# Substitutions in a minibinder against a RelE/StbE family toxin

The target was a RelE/StbE family addiction module toxin from Coriobacteriia.

Target sequence: MACRVKIQPTASKELEGIVAYLSSFGPNTAASFLDEWENALERLREESIIHRLSRFDILARLGYCTILIKGYIALYFIEDGDVIIAHLFHQSQDYANIVLNGI

Starting minibinder sequence: SKLEREIKENKKSVRNYKRLIRFNENAIEYNKADIKLLAAMGPGASVEGLDADESKELIKIHKRIIANHKKEIKKLKKEIKKLKKELAKEEA

Structure prediction before any mutation:
């Protein structure tokens, strides 16, 4: 049975920022990212997907999983069988500290 | 040919600019829906526990986000206009 993927407002704002940033390099870069974003959402809907816990121990203990999208990382968790995408960061960001400061 | 490839790439860019316009338009619609919800729920907001001043501040934030998306759409339309002029020259 396929699960639903829900995107929290924080992740939606981060997605909008990424697309705006990538658009500054031309439309093809932003469109390519959107293709990979949509592919990741489709993968997350698949029942067979293997959810990988965050490599940062404290985020993993909070239940955060990750999926890589063209140099960006989506942080998500499972709630009532649904995938809930909570954050979207560039992999070079100190996102563990950013998330912890928001808790 | 090189010219044919340049025409193809410019047409692809126009298509992708239009896709980005639609992305920004969708973001505007989401923010408008949030403003409607905040305005309609009486004392408090779509998020429980907000007073009237907090609801007004959230509406103001959503309006600013909408304005930023409208500015982005104007930029994207300008880029499309530039590419269409280039295509007209290349295809002449």
């Amino acid at each position: 049975m396929a699960c639903r993927v829900k995107i929290q407002p924080t992740a939606s704002k981060e997605l909008e920022g990424i697309v705006a940033y990538l658009s500054s390099f031309g439309p093809n870069t932003a469109a390519s990212f959107l293709d990979e974003w949509e592919n990741a959402l489709e993968r997350l809907r698949e029942e067979s997907i293997i959810h990988r816990l965050s490599r940062f121990d404290i985020l993993a203990r909070l239940g955060y999983c990750t999926i890589l999208i063209k140099g960006y990382i989506a942080l998500y968790f499972i709630e009532d069988g649904d995938v809930i995408i909570a954050h979207l960061f560039h992999q070079s960001q100190d996102y563990a500290n950013i998330v912890l400061n928001g808790i | 040919s090189k010219l044919e490839r340049e025409i193809k790439e410019n047409k692809k860019s126009v298509r992708n600019y239009k896709r980005l316009i639609r992305f920004n338009e969708n973001a505007i619609e989401y923010n408008k829906a949030d403003i409607k919800l905040l305005a309609a729920m009486g004392p408090g907001a779509s998020v429980e526990g907000l007073d009237a001043d907090e609801s007004k501040e959230l509406i103001k934030i959503h309006k600013r986000i909408i304005a930023n998306h409208k500015k982005e759409i104007k930029k994207l339309k300008k880029e499309i206009k530039k590419l269409k002029k280039e295509l007209a020259k290349e295809e002449a």

All structures and binding outcomes below were predicted in silico, and none was measured.

## 1. R19->H

In the starting design, R19 on binder helix 1 formed salt bridges with target D35 and E38. The histidine variant was a far poorer predicted binder and was dropped. It could not be placed reliably on the target. Histidine, shorter and mostly uncharged, probably could not serve this acidic patch as arginine did.

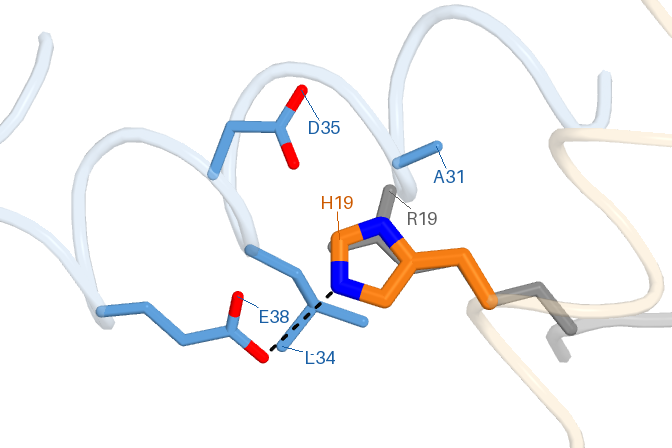
R19->H near target A31, L34, D35 and E38, with the old side chain gray, the new one orange and target residues blue. Dashes in these pictures mark polar contacts in a single prediction; the text follows the consensus of the predictions, so the two can differ.

## 2. E72->Y

E72, on binder helix 2, only grazed target S23. With tyrosine there, the variant ranked worse than the starting design, which remained the current lead. Its docking was uncertain, and the loss of so marginal a contact did not explain the decline.

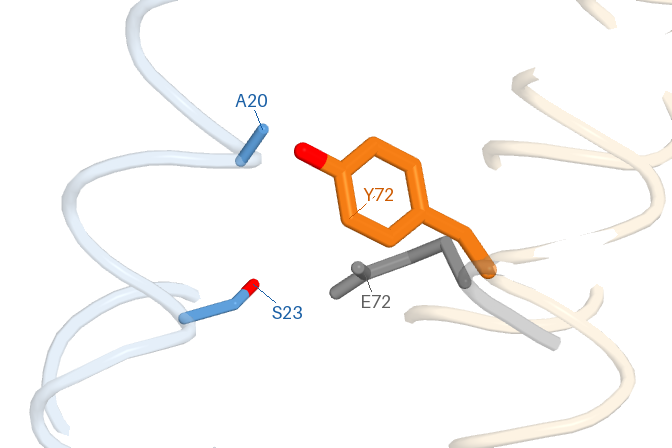
E72->Y beside target A20 and S23.

## 3. N16->I

Binder N16, on helix 1, lay against target P27 and A31 and hydrogen-bonded to target N28. Isoleucine was strongly disfavored by the calculation and was not kept. No dependable binding arrangement emerged. An isoleucine side chain cannot hydrogen-bond, and its branched shape may also have fitted poorly.

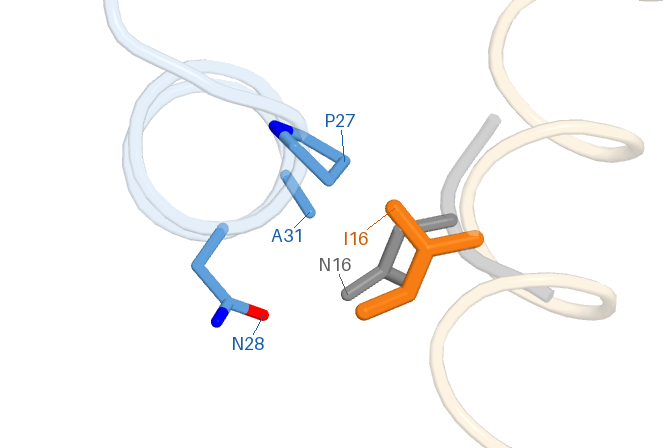
N16->I with target P27, N28 and A31.

## 4. L20->A

L20, on binder helix 1, rested on target P27 and A30. Shortening it to alanine was predicted to diminish binding sharply, so leucine stayed. The modelled complex became unreliable, plausibly because a methyl group could not reach across to cover this nonpolar surface.

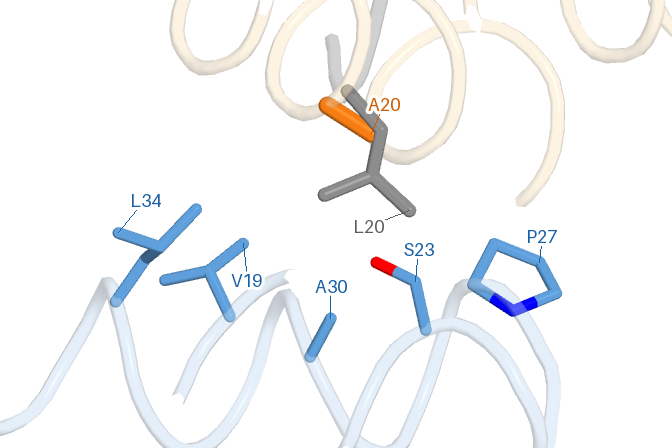
L20->A among target V19, S23, P27, A30 and L34.

## 5. Y30->R

Y30, farther along binder helix 1, had no consistent contact with the target. The arginine variant outperformed the starting design in silico and became the current lead. R30 formed a salt bridge with target E16. Elsewhere, binder R19 gained a hydrogen bond to the backbone of target A31, while binder H69 lost its hydrogen bond to target E16. Pairing the glutamate with a long, positive side chain probably outweighed that loss.

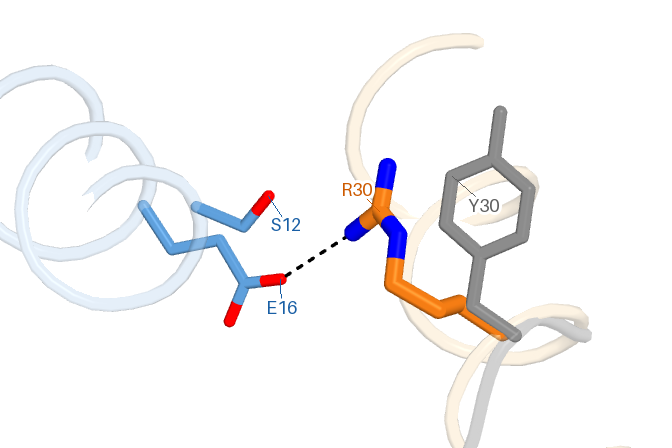
Y30->R alongside target S12 and E16.

## 6. F23->H

The ring of F23, on binder helix 1, nestled against target L15, E16, V19 and L34. Histidine ranked far worse than the current lead, and phenylalanine was retained. The variant's position on the target could not be trusted. A smaller, more polar ring was likely a poor match for this largely hydrophobic patch.

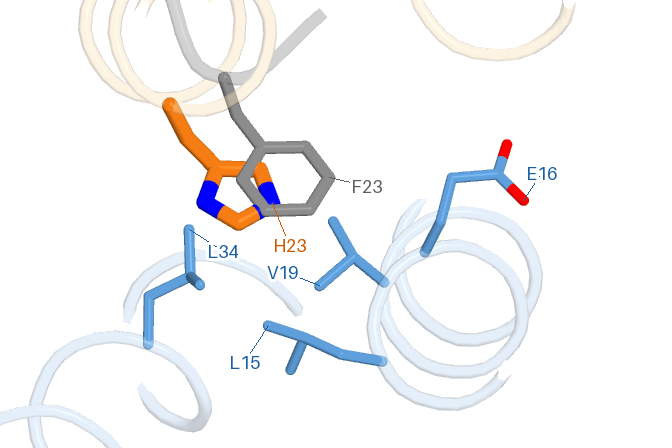
F23->H with target L15, E16, V19 and L34.

## 7. N31->H

Binder N31, next to R30 on helix 1, did not steadily engage the target. The histidine variant was a far better predicted binder and took over as the current lead, carrying R30 with it. H31 hydrogen-bonded to target E16, and H62 on binder helix 2 now lay against the same glutamate and hydrogen-bonded to it too. Histidine's greater reach may have completed a polar network that held target E16 from both binder helices.

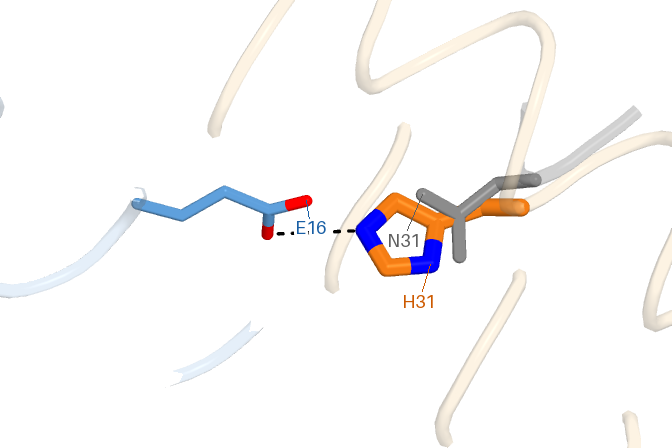
N31->H next to target E16.

## 8. K63->E

K63, on binder helix 2, had no regular partner on the target. Reversing its charge left the ranking about the same, and the current lead was unchanged. E63 found no partner either, which suggested that charge mattered little at this position.

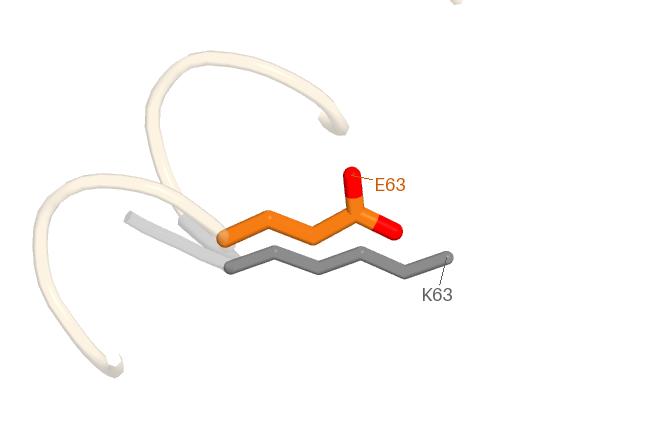
K63->E, with no target residue close enough to be drawn.

## 9. N16->I

Isoleucine was introduced at binder position 16 again, now alongside R30 and H31. The asparagine it replaced still touched target P27 and A31 and hydrogen-bonded to target N28. The variant greatly underperformed the current lead in silico and was set aside. This time the contacts could be read: I16 kept the packing on target P27 and A31 but lost the hydrogen bond. Nonpolar contact alone was apparently not enough here.

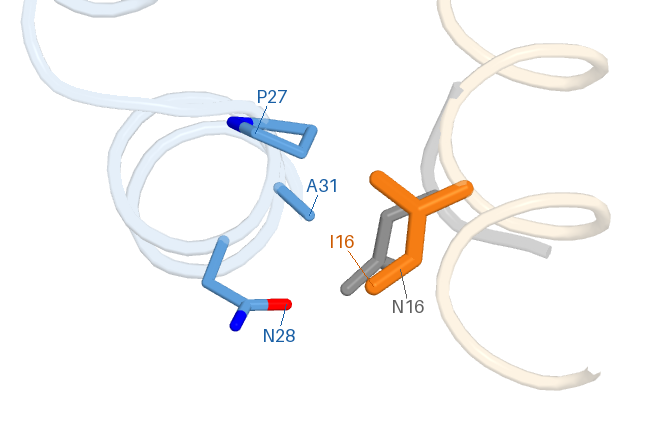
N16->I beside target P27, N28 and A31.

## 10. E4->K

E4, near the start of binder helix 1, made no lasting target contact. Lysine was neither favored nor disfavored by the calculation and was not carried forward. K4 also stayed out of the interface, probably too distant for its charge to matter.

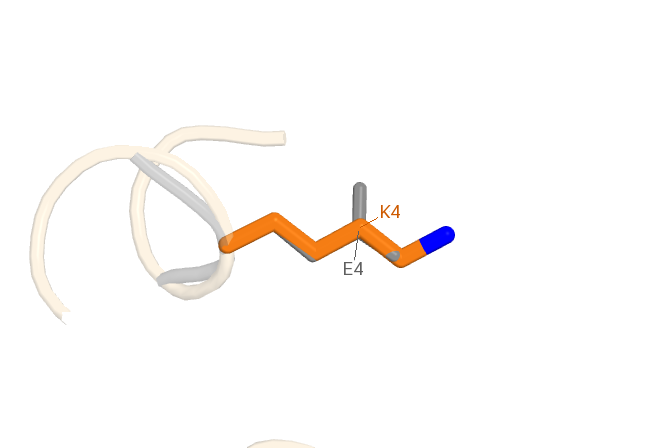
E4->K, with no target residue near enough to appear.

## 11. E48->R

E48, in the binder's loop, leaned on target P9. The arginine variant ranked about level with the current lead, which stayed in place. R48 preserved the proline contact, and binder R30 gained a hydrogen bond to target S12 without evident benefit. The carbon stem of either side chain could presumably rest on the proline, whatever the charge at its tip.

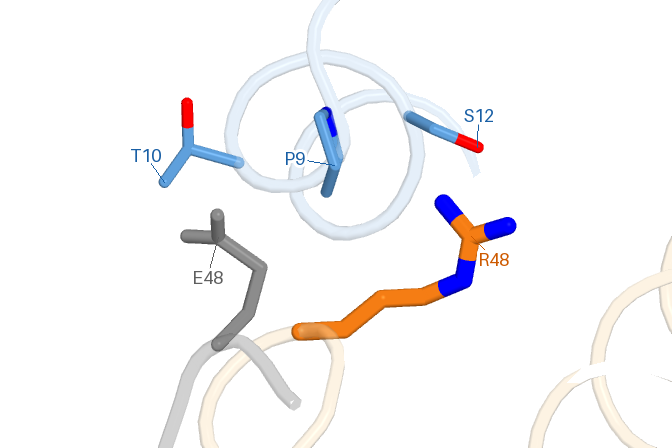
E48->R near target P9, T10 and S12.

## 12. N16->W

Tryptophan replaced binder N16, the helix 1 residue that sat on target P27 and A31 and hydrogen-bonded to target N28. The substitution was predicted to diminish binding greatly and was discarded. The calculation did not settle on a credible complex. The large indole ring may have crowded a site sized for asparagine.

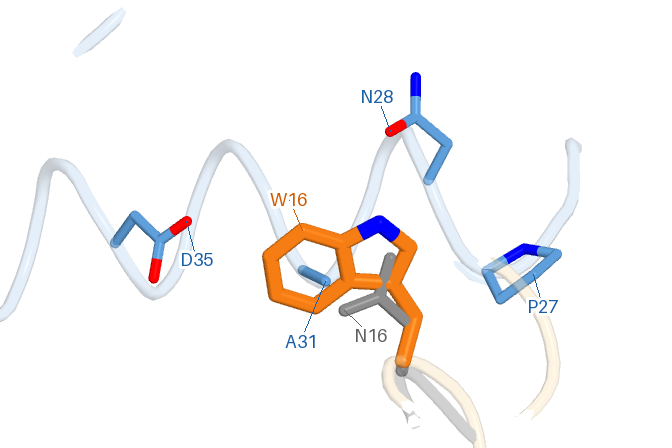
N16->W with target P27, N28, A31 and D35.

## 13. S13->M

S13, on binder helix 1, made only glancing contact with target P27 and N28. Methionine was predicted to boost binding and joined R30 and H31 in the current lead. M13 settled against target P27, and binder E9 gained a hydrogen bond to target N28. In the binder's loop, the G49 backbone hydrogen-bonded to target K13, and L50 met target P9. The longer, nonpolar side chain likely covered proline surface that serine could hardly reach, though the contacts gained elsewhere may have contributed.

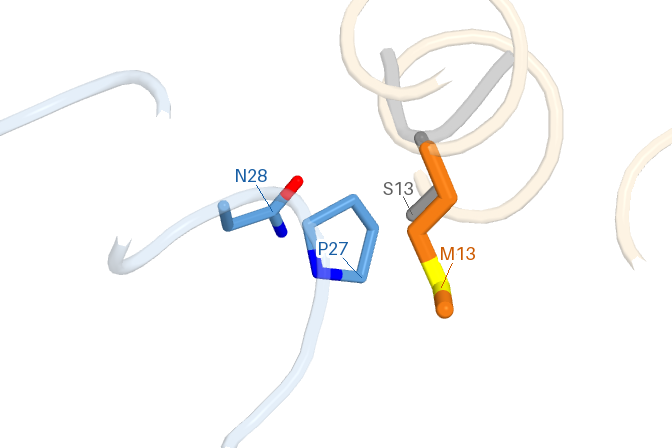
S13->M alongside target P27 and N28.

## 14. N16->H

Binder N16 on helix 1, still contacting target P27 and A31 and hydrogen-bonded to target N28, was changed to histidine. The variant ranked far worse than the current lead and was not kept. H16 lay against target P27, N28 and A31 and even preserved the hydrogen bond, but binder E9 lost its own bond to target N28. Taken with the isoleucine and tryptophan variants, this suggested that the site needed asparagine's compact shape as well as its polarity. The contacts did not fully explain so large a drop.

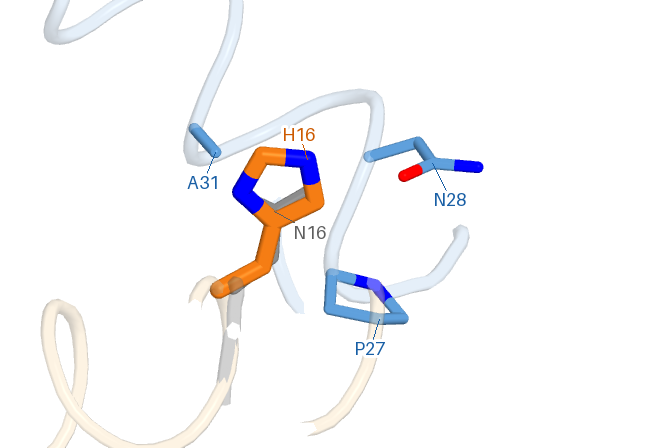
N16->H among target P27, N28 and A31.

## 15. L58->R

L58, on binder helix 2, lay along target K13. The arginine variant was a comparable predicted binder and did not displace the current lead. R58 kept that contact and added a salt bridge with target E16. The glutamate was already engaged by binder R30, H31 and H62, so another partner may have offered little.

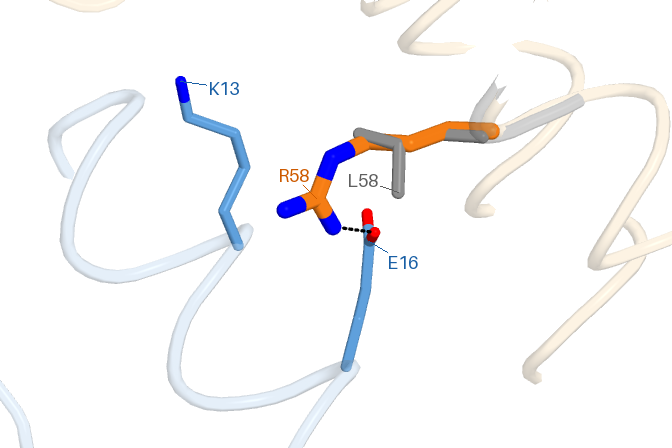
L58->R beside target K13 and E16.

## 16. E9->Y

E9, on binder helix 1, hydrogen-bonded to target N28. The tyrosine variant performed about as well as the current lead in silico, and glutamate was retained. Y9 merely brushed target N28, which implied that the lost hydrogen bond was worth little. By the same reasoning, its loss probably did not account for the N16->H result.

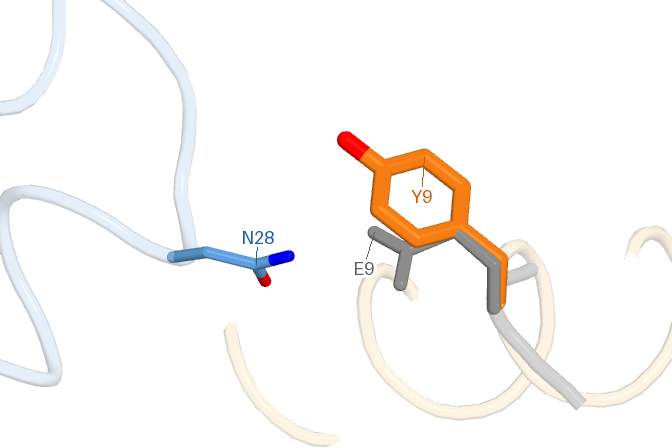
E9->Y next to target N28.

## The final design

The best design overall was variant 13, which combined Y30->R, N31->H and S13->M. It ranked far better than the starting design, and its interface was predicted with confidence.

Final sequence: SKLEREIKENKKMVRNYKRLIRFNENAIERHKADIKLLAAMGPGASVEGLDADESKELIKIHKRIIANHKKEIKKLKKEIKKLKKELAKEEA

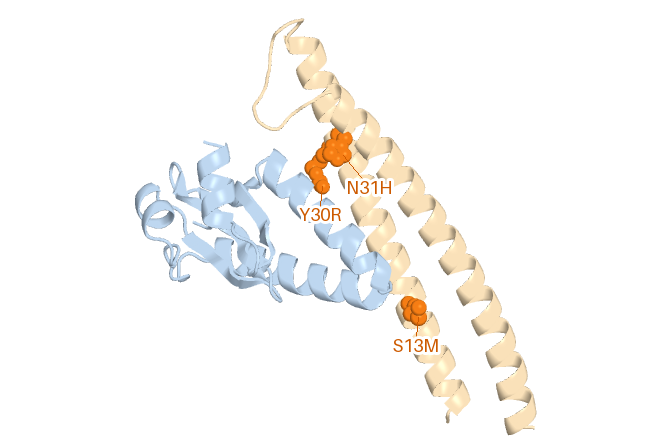
The final complex, with the target pale blue, the binder pale orange and the side chains that differ from the start as orange spheres.

## What the predictions favored against this target

Binder helix 1 carried most of the interface. The predictions favored a compact amide at N16 for target N28, a long positive side chain at R19 for the acidic patch around target D35, a sizeable aliphatic group at L20 for target P27 and A30, and a nonpolar aromatic ring at F23 for target L15, V19 and L34.

The predicted gains centered on target E16 and P27. The glutamate was best served by a positive charge at binder position 30 and a hydrogen-bonding histidine at 31, supported by binder H62. The proline was better covered by a longer hydrophobic side chain at binder position 13.

The calculation argued against removing the charge at binder position 19, shrinking 20, making 23 polar, or putting branched or bulkier residues at 16. Tyrosine at binder position 72 was also disfavored, though less severely. Charge reversals at binder positions 4, 48 and 63, tyrosine at 9 and arginine at 58 made little predicted difference, even where they added a hydrogen bond or a salt bridge.